Side-chain swaps in an antibody Fv designed against flagellar protein FliT

The target is flagellar protein FliT: MSQALQRIEQTREALIDALAERNWDAIGELDSACRACVDEVLTEAPIDEEALRTHLESLLAVYKDLLTVTMGERQAIVDEMSQINQAKSAAKVYHLFG

The starting Fv, numbered sequentially along each chain: VH: QVQLVQSGAEVKKPGASVKVSCKASGYLFTFFIMNWMRQAPGQGLEWMGWIDPDDGETTYADKFQGRVTFTLDTSISTAYMELSRLRSDDTAVYYCARQLPMGILGGMDKWGQGTLVTVSS VL: DVVMTQSPLSLPVTLGQPASISCRSSQSLVDSDGFNYLHWYLQKPGQSPQLLIYLAMFRGWGVPDRFSGSGSGTDFTLKISRVEAEDVGVYYCMQDLYEPYTFGQGTKLEIK

Modelled complex:
């Protein structure tokens, strides 16, 4: 169970760093990693449920910030697609939502 | 691996009560709110309310207030919905569905298989 | 109660063609956090509903990228870029910003 807490913290820190650096390539990978992390930790029997809940809530707060940034980038992607081909690198971010 | 397995179909007479069970497995039961919905034959979905397995807090849709009760047995990761004073228009498939309270990873991402309750005189 | 109105209610589509489903709410579904609390579900024949899109625009886990959601406030759209045989069923929009949570009437998608 301490492995689950460590994985949550590692994922949270990576998200914070990627968001701070505007590393859009990493953000797509981190969305997938975050979803896998949450699914994995929610299927395990924790030693300390309250600690797991607290760390998970902290991760999901940062993940909500990712979703907010992604919404903002969707408008920027639309604006760039009215221009030539810059949409390719933006399409990685757009892939995170429907 | 994540499963919500509901109790079997029920046939009831008007005025009776029914209690549907929803057994959770493969996930941390207390981390998700449990919603209850129903779907009359050939009709759409209707929300009945939710129960929070963490503290037992409940919310019932006004339409069902006074007739529906949600309960839990956390020792066996099971939620229950009891509907009383049954009428013929309570004939429906009843569903349980889990929901992460923070909402971010999807609304109701896992649903039980449904329980047909038939109310006939 | 928030009324959710879907259109069309019946949607026959040729395999491989795009499909679009509209959902309108009687109240704005945008919360103070900027998100729209509007979700899309698919109920395949004989199955329980499954989540497709959450918060108007984000795909649920494992949902193919041919599904997309858009819209804000009171007007929302689900799009399928290329309909496949497995997409047959009834599509529901649902809001969970206000209690009671409410669903649209459903849109039955069928292959012609």
């Amino acid at each position: 169970m301490s492995q689950a807490l460590q994985r949550i913290e590692q994922t949270r820190e990576a998200l914070i760093d990627a968001l701070a650096e505007r590393n859009w390539d990493a953000i797509g990978e981190l969305d997938s990693a975050c979803r896998a992390c949450v699914d994995e930790v929610l299927t395990e029997a924790p030693i300390d449920e309250e600690a797991l809940r607290t760390h998970l809530e902290s991760l999901l707060a940062v993940y909500k910030d990712l979703l907010t940034v992604t919404m903002g980038e969707r408008q920027a992607i639309v604006d760039e697609m009215s221009q030539i081909n810059q949409a390719k690198s933006a399409a990685k971010v757009y892939h995170l939502f429907g | 691996q994540v499963q919500l397995v509901q109790s079997g179909a029920e046939v009831k007479k008007p005025g009776a009560s029914v209690k549907v069970s929803c057994k959770a497995s493969g996930y941390l039961f207390t981390f998700f709110i449990m919603n209850w919905m129903r779907q009359a034959p050939g009709q759409g979905l209707e929300w009945m309310g939710w129960i929070d397995p963490d503290d037992g807090e409940t919310t019932y849709a006004d339409k069902f207030q006074g007739r529906v009760t949600f309960t839990l047995d956390t020792s066996i990761s099971t939620a229950y919905m009891e509907l009383s004073r049954l009428r013929s228009d309570d004939t429906a498939v009843y569903y349980c569905a889990r929901q992460l309270p923070m909402g971010i990873l999807g609304g109701m991402d896992k649903w039980g298989q449904g329980t047909l309750v038939t109310v006939s005189s | 109660d928030v009324v959710m109105t879907q259109s069309p209610l019946s949607l026959p589509v040729t395999l491989g063609q795009p499909a679009s489903i509209s959902c309108r709410s009687s109240q704005s579904l945008v919360d103070s956090d900027g998100f729209n609390y509007l979700h899309w579900y698919l109920q395949k024949p004989g199955q329980s509903p499954q989540l497709l899109i959450y918060l108007a625009m984000f795909r649920g886990w494992g949902v193919p990228d041919r599904f997309s959601g858009s819209g804000s406030g009171t007007d929302f759209t689900l799009k399928i870029s290329r309909v496949e045989a497995e997409d047959v069923g009834v599509y529901y929009c649902m809001q969970d910003l206000y209690e009671p949570y409410t669903f649209g009437q459903g849109t039955k998608l069928e292959i012609k």

Every structure and binding effect described here is a computational prediction rather than a measurement.

The first variant carries heavy-chain Thr30Val in CDR-H1, where the threonine hydrogen-bonds through its backbone to target Arg53. The sequence containing this swap is predicted to bind about as tightly as the starting design, which remains the incumbent, or best design so far. Valine keeps the hydrogen bond, although light-chain Phe35 loses contact with target Thr68. The swap is probably tolerated because a backbone bond does not need the threonine hydroxyl.

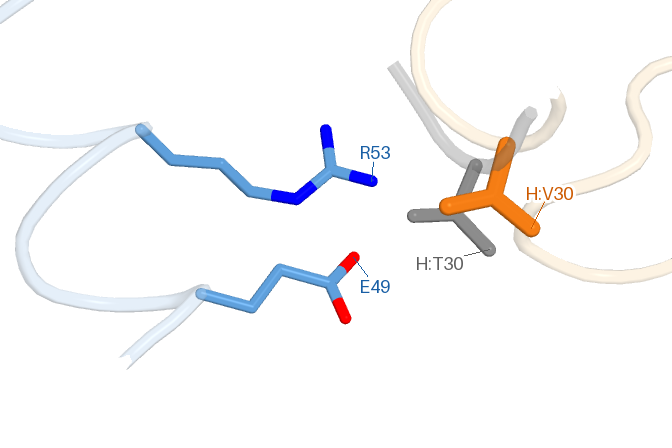
Heavy-chain Thr30Val, with the old side chain in gray, the new one in orange, and target Glu49 and Arg53 in blue. Throughout, dashed lines are the polar contacts of just the one model drawn; only those that persist from model to model count as bonds in the text.

The next variant combines heavy-chain Phe31Tyr in CDR-H1 with light-chain Tyr37Phe in CDR-L1. Phe31 lies against target Leu42, Glu49, Leu52, Arg53 and Leu56, while Tyr37 only grazes target Lys64. The likely effect of the pair, as computed, is weaker binding, and neither swap is kept. The variant cannot be placed reliably on the target, so its contacts are unknown. A hydroxyl may be hard to bury among the target leucines, but the light-chain swap could also be responsible.

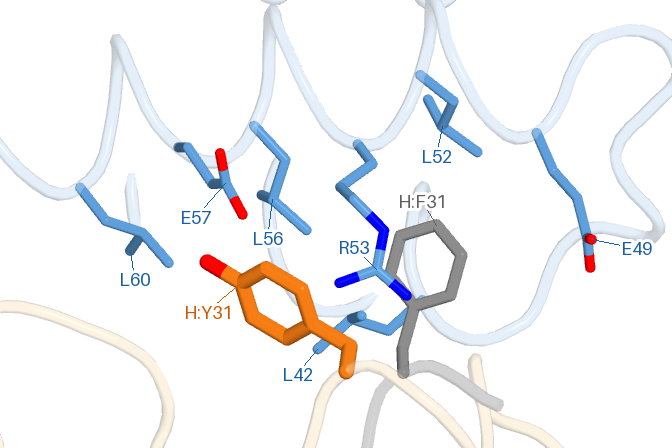
Heavy-chain Phe31Tyr with target Leu42, Glu49, Leu52, Arg53, Leu56, Glu57 and Leu60.

Heavy-chain Pro101Ala replaces a CDR-H3 proline that has no steady contact with the target. With this swap, the predicted hold on the target tightens, and the variant becomes the incumbent. Alanine makes no steady contact either, but light-chain Phe58 now reaches target Thr70 and heavy-chain Ile104 leaves target Leu60. These shifts do not clearly explain the gain. Removing the proline ring may let the loop adopt a more suitable backbone shape.

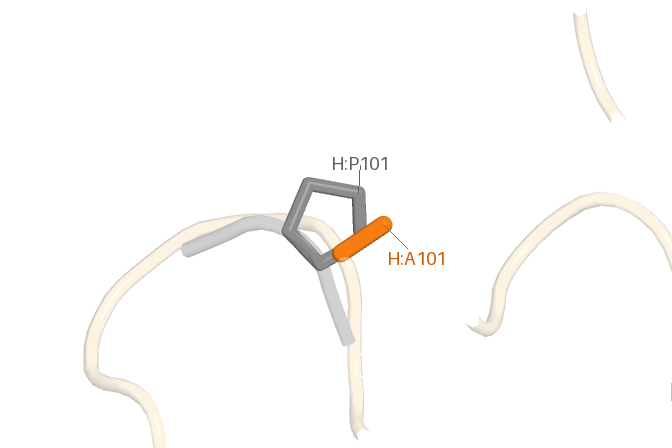
Heavy-chain Pro101Ala, with no target residue near enough to be drawn.

Heavy-chain Leu100Phe enlarges the neighboring CDR-H3 residue, which brushes target Leu42 and Leu60. The swap leaves the Fv an about equally good binder in the prediction, and the incumbent stands. Phenylalanine finds no lasting contact with the target, which suggests that extra hydrophobic bulk here adds little to the interface.

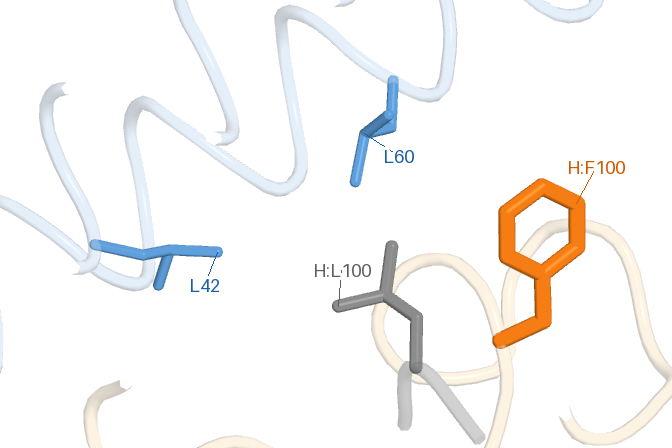
Heavy-chain Leu100Phe with target Leu42 and Leu60.

Light-chain Phe35Gly removes a CDR-L1 ring that rests on target Lys64, Leu67, Thr68 and Met71. Modelling indicates that the swap greatly weakens the interface, and it is discarded. No dependable bound arrangement emerges. The ring spans successive turns of a target helix, so its removal probably gives up substantial packing, and glycine may also make the loop more flexible.

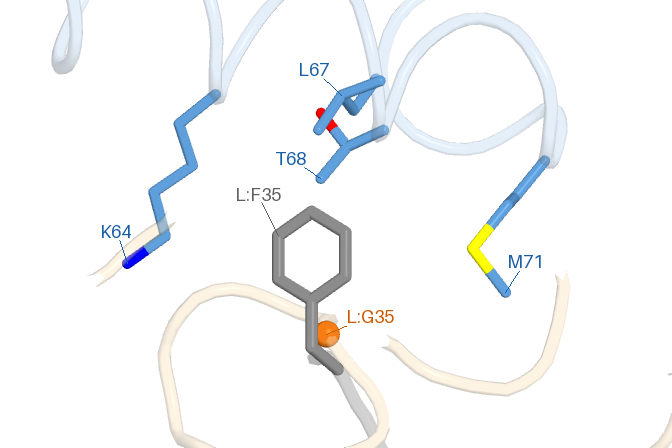
Light-chain Phe35Gly with target Lys64, Leu67, Thr68 and Met71.

Heavy-chain Phe31Leu, made alone, puts a smaller aliphatic side chain in place of the ring that meets target Leu42, Glu49, Leu52, Arg53 and Leu56. This sequence is predicted to bind far more loosely than the incumbent, so Phe31 stays. Leucine retains only target Arg53, while heavy-chain Leu28 trades its packing against target Leu42 for Glu49. Hydrophobicity alone seems insufficient, and the site appears to need the reach and flat face of the ring.

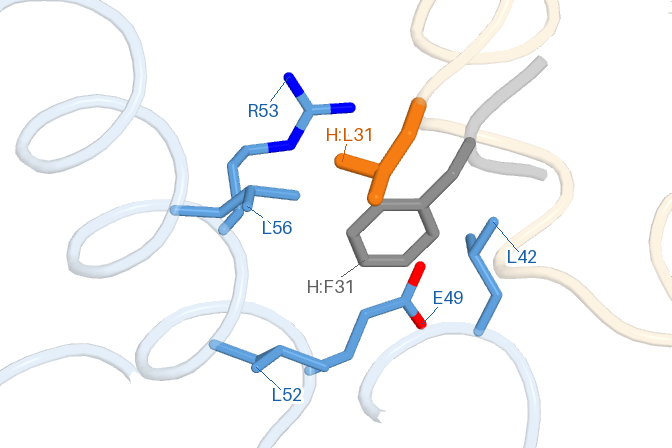
Heavy-chain Phe31Leu with target Leu42, Glu49, Leu52, Arg53 and Leu56.

Heavy-chain Tyr27Ser shrinks a CDR-H1 residue in marginal contact with target Leu42 and Thr43. The expected effect is that binding gets weaker, and the swap is dropped. Serine hydrogen-bonds to the backbone of target Val41, Leu42 and Glu44 and touches Pro46. Heavy-chain Leu28, however, loses its backbone bond to target Leu42 and its contact with Pro46, moving onto Glu49 and Leu52. Heavy-chain Phe31 likewise exchanges target Leu42 for Glu57. Tyrosine may therefore support a loop position worth more than the new hydrogen bonds.

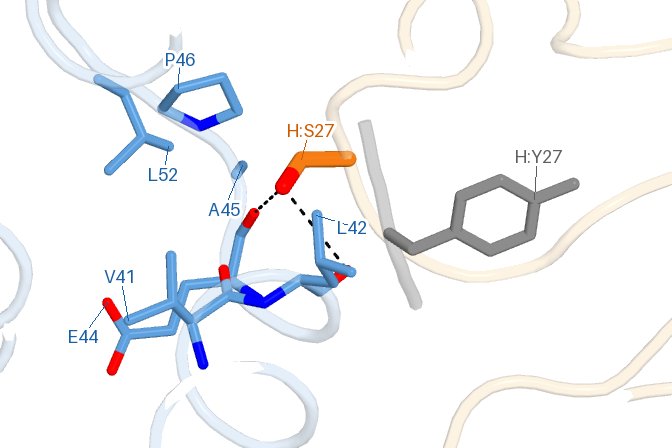
Heavy-chain Tyr27Ser, with the old binder overlaid on the new pose beside target Val41, Leu42, Glu44, Ala45, Pro46 and Leu52.

Heavy-chain Asp54Arg reverses the charge of a CDR-H2 residue that forms a salt bridge with target Arg53. With this swap, the modelled hold on the target tightens, and Arg54 joins Ala101 in the incumbent. The new arginine forms a salt bridge with target Glu50 and lies against target Arg53. Its length apparently allows an ion pair and added packing that together outweigh the lost bridge and the nearby like charge.

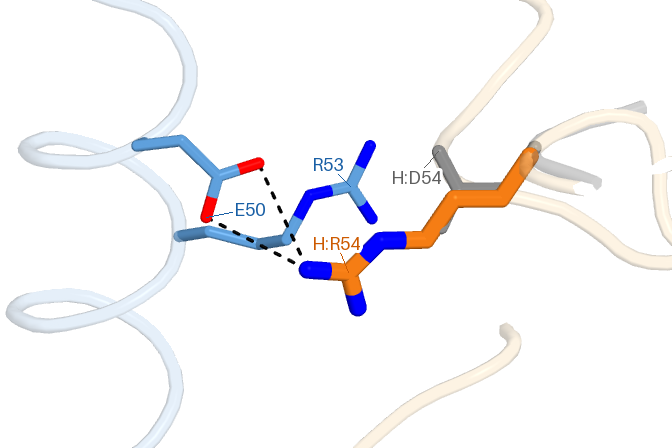
Heavy-chain Asp54Arg with target Glu50 and Arg53.

Light-chain Gly60Ala adds a methyl group in CDR-L2, where the glycine only skims target Arg35. The Fv is predicted to remain about as good a binder, and the incumbent is unchanged. Alanine has the same marginal contact, so the methyl seems to be accommodated without contributing.

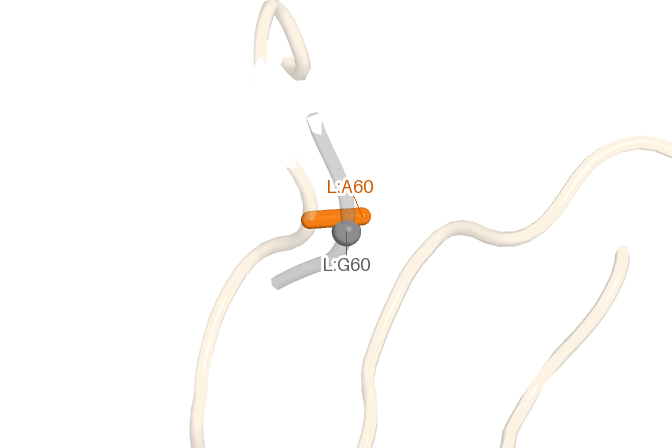
Light-chain Gly60Ala, with no target residue close enough to be shown.

Heavy-chain Ile104Glu in CDR-H3 is paired with light-chain Leu55Tyr in CDR-L2. Ile104 sits against target Lys64, and Leu55 lightly touches target Leu67. According to the model, the pair weakens the interface, and both swaps are set aside. Glutamate contacts target Leu60 and Lys64 without forming a salt bridge, tyrosine has no steady target contact, and light-chain Phe58 gains target Met71. An unpaired charge beside a leucine could be costly, but the effects of the two swaps cannot be separated.

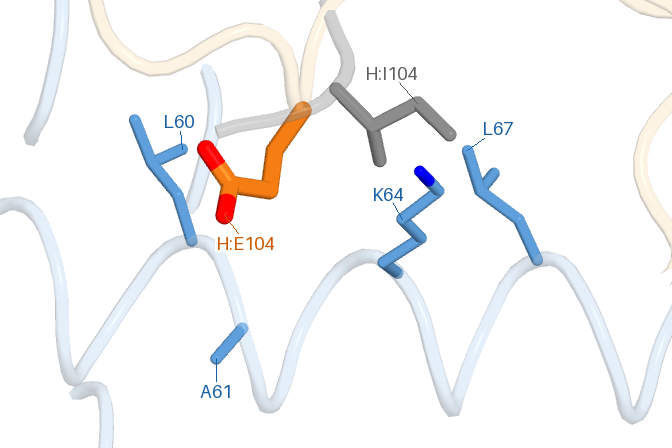
Heavy-chain Ile104Glu with target Leu60, Ala61, Lys64 and Leu67.

Light-chain Asp33Gly removes a CDR-L1 side chain that packs against target Lys64 and forms a salt bridge with it. The resulting sequence is computed to bind much more loosely, and Asp33 is retained. Glycine has no steady contact with the target. In the heavy chain, Ala101 and Ile104 take over target Leu60 from Leu105, and the Ile104 backbone hydrogen-bonds to target Lys64. These adjustments apparently cannot replace the ion pair, and added loop flexibility may compound the loss.

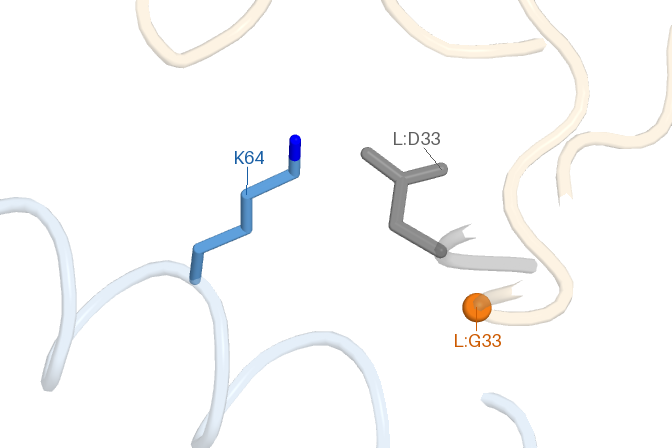
Light-chain Asp33Gly with target Lys64.

Light-chain Met57Gln alters a CDR-L2 residue that lies on target Met71 and Arg74 and hydrogen-bonds to the latter through its backbone. The predicted effect is that binding gets neither appreciably stronger nor weaker, so the incumbent stays. Glutamine keeps the Met71 contact and the backbone bond but no longer packs against Arg74. A polar side chain of similar length seems to preserve what matters here.

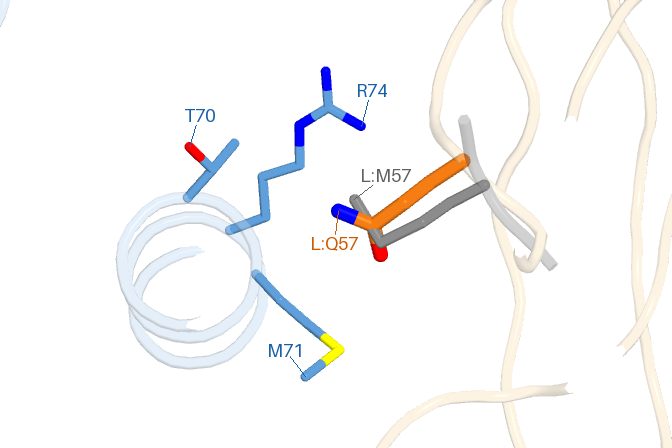
Light-chain Met57Gln with target Thr70, Met71 and Arg74.

Heavy-chain Leu100Asp introduces a charge at the CDR-H3 position that grazes target Leu42 and Leu60. With aspartate there, the computed hold on the target loosens, and the swap is rejected. Aspartate makes no steady target contact. Heavy-chain Met102 and Leu105 lose target Leu60, and light-chain Asp33 loses its packing against target Lys64. In exchange, heavy-chain Ile104 gains Leu60 and a backbone bond to Lys64, which Leu105 also reaches. Since phenylalanine is tolerated, position 100 probably needs a nonpolar residue to keep the loop organized.

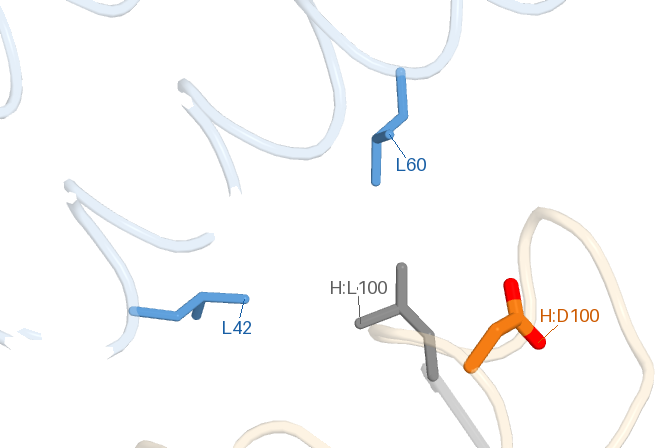
Heavy-chain Leu100Asp with target Leu42 and Leu60.

Heavy-chain Leu105Ile moves the branch point of a CDR-H3 side chain that, in the incumbent, touches target Val38, Leu60 and Tyr63. The swap leaves a binder of about equal predicted strength and is not carried forward. Isoleucine keeps none of these contacts steadily. The contacts thus do not explain the outcome, unless this packing contributes little to begin with.

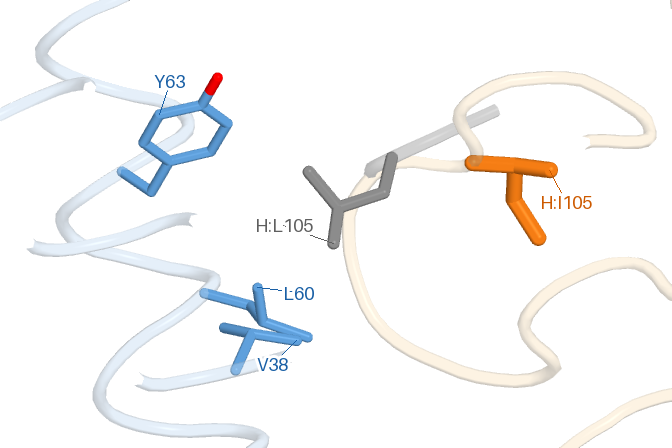
Heavy-chain Leu105Ile with target Val38, Leu60 and Tyr63.

Heavy-chain Leu105Tyr puts an aromatic ring in place of the same leucine, beside target Val38, Leu60 and Tyr63. The model finds the strength of the interface essentially intact, and the incumbent keeps its leucine. Tyrosine contacts Leu60 and Tyr63 but not Val38. Together with the isoleucine variant, this suggests a position that accepts largely hydrophobic side chains of varied shape.

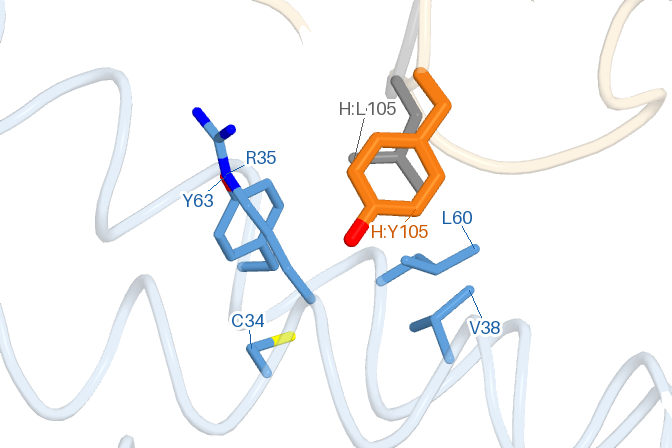
Heavy-chain Leu105Tyr with target Cys34, Arg35, Val38, Leu60 and Tyr63.

Heavy-chain Leu28Phe in CDR-H1 comes together with light-chain Gly34Ala in CDR-L1. Leu28 rests on target Leu42 and Pro46 and shares a backbone hydrogen bond with Leu42, while Gly34 just reaches target Met71. The sequence containing both is predicted to bind far more loosely, and neither is adopted. Phenylalanine keeps the leucine's contacts and adds target Glu44, Ala45 and Leu52. Alanine stays marginal, and heavy-chain Thr30 loses a hydrogen bond to target Arg53. These contacts do not account for so large a loss. Crowding by the ring or backbone strain at the former glycine is possible, but neither swap is tested alone.

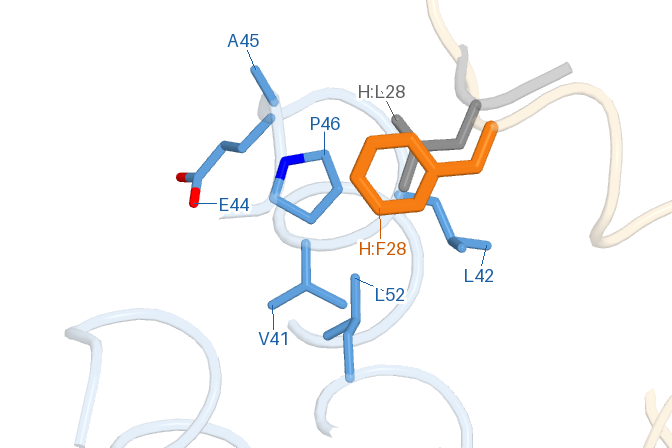
Heavy-chain Leu28Phe with target Val41, Leu42, Glu44, Ala45, Pro46 and Leu52.

Heavy-chain Met102Leu replaces a CDR-H3 side chain that lies along target Leu56, Glu57 and Leu60. The expected effect is weaker binding, so methionine stays. Leucine keeps these partners and adds target Arg53, but heavy-chain Thr30 loses its hydrogen bond to that arginine and light-chain Phe35 leaves target Thr68. The branched side chain may fit the helix less easily than flexible methionine, shifting contacts elsewhere.

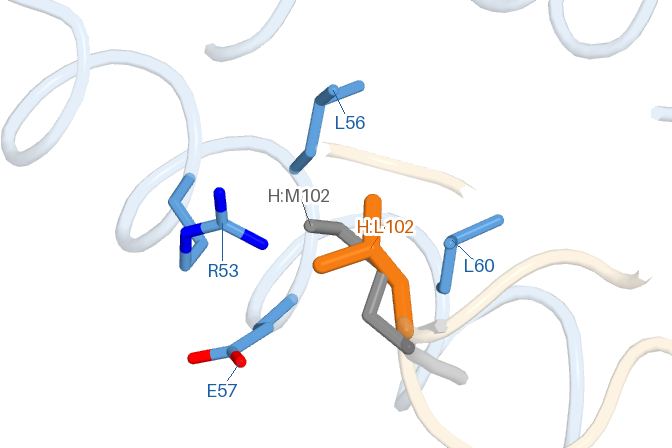
Heavy-chain Met102Leu with target Arg53, Leu56, Glu57 and Leu60.

Heavy-chain Gly107Phe in CDR-H3 is combined with light-chain Arg59Gln in CDR-L2. Gly107 has no steady target contact, and Arg59 hydrogen-bonds through its backbone to target Arg35. With both swaps, the predicted hold on the target tightens, and the variant becomes the incumbent. Phenylalanine makes no steady target contact, and glutamine keeps the backbone bond. Heavy-chain Ile104 gains target Leu67, while heavy-chain Phe31 loses target Leu56. The ring may brace CDR-H3, or glutamine may ease repulsion near Arg35, but the gain can be assigned only to the pair.

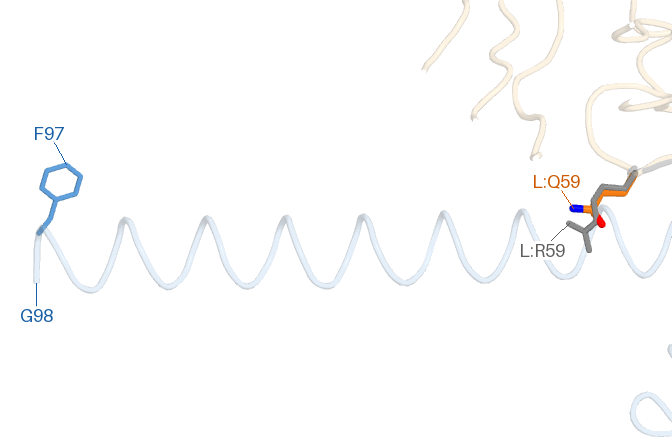
Light-chain Arg59Gln with target Phe97 and Gly98.

The best design overall carries heavy-chain Asp54Arg, Pro101Ala and Gly107Phe with light-chain Arg59Gln, and is predicted to bind far better than the starting Fv. Its sequence is: VH: QVQLVQSGAEVKKPGASVKVSCKASGYLFTFFIMNWMRQAPGQGLEWMGWIDPRDGETTYADKFQGRVTFTLDTSISTAYMELSRLRSDDTAVYYCARQLAMGILGFMDKWGQGTLVTVSS VL: DVVMTQSPLSLPVTLGQPASISCRSSQSLVDSDGFNYLHWYLQKPGQSPQLLIYLAMFQGWGVPDRFSGSGSGTDFTLKISRVEAEDVGVYYCMQDLYEPYTFGQGTKLEIK

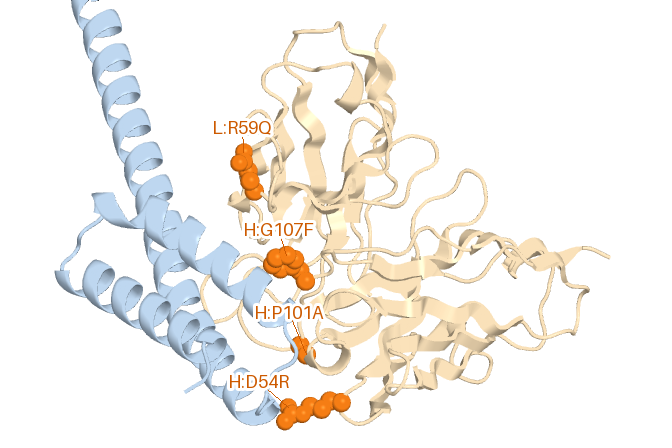
The whole final complex, with the target in pale blue, the binder in pale orange and side chains that differ from the start as orange spheres.

The predictions favor a binder that lays nonpolar side chains along the FliT helices and pairs with the charges beside them. In the confidently modelled final interface, heavy-chain Phe31 covers target Leu42, Glu49, Leu52 and Arg53, with heavy-chain Leu28 and Phe32 also meeting Leu42. Light-chain Phe35 covers target Lys64, Leu67, Thr68 and Met71. Phenylalanine is favored at both heavy-chain 31 and light-chain 35, with a flexible methionine at heavy-chain 102 between them. The preferred charges are aspartate at light-chain 33, facing target Lys64, and arginine at heavy-chain 54, reaching target Glu50.

Residues with little direct contact also matter: the predictions favor tyrosine over serine at heavy-chain 27, a nonpolar residue at heavy-chain 100, alanine over proline at heavy-chain 101, and heavy-chain Phe107 together with light-chain Gln59. Heavy-chain 30 and 105 and light-chain 57 and 60 tolerate the swaps tried. The predictions argue against shrinking either anchoring ring, removing the salt bridge to target Lys64, placing aspartate at heavy-chain 100 or leucine at heavy-chain 102, and treating added contacts as sufficient evidence of a better design.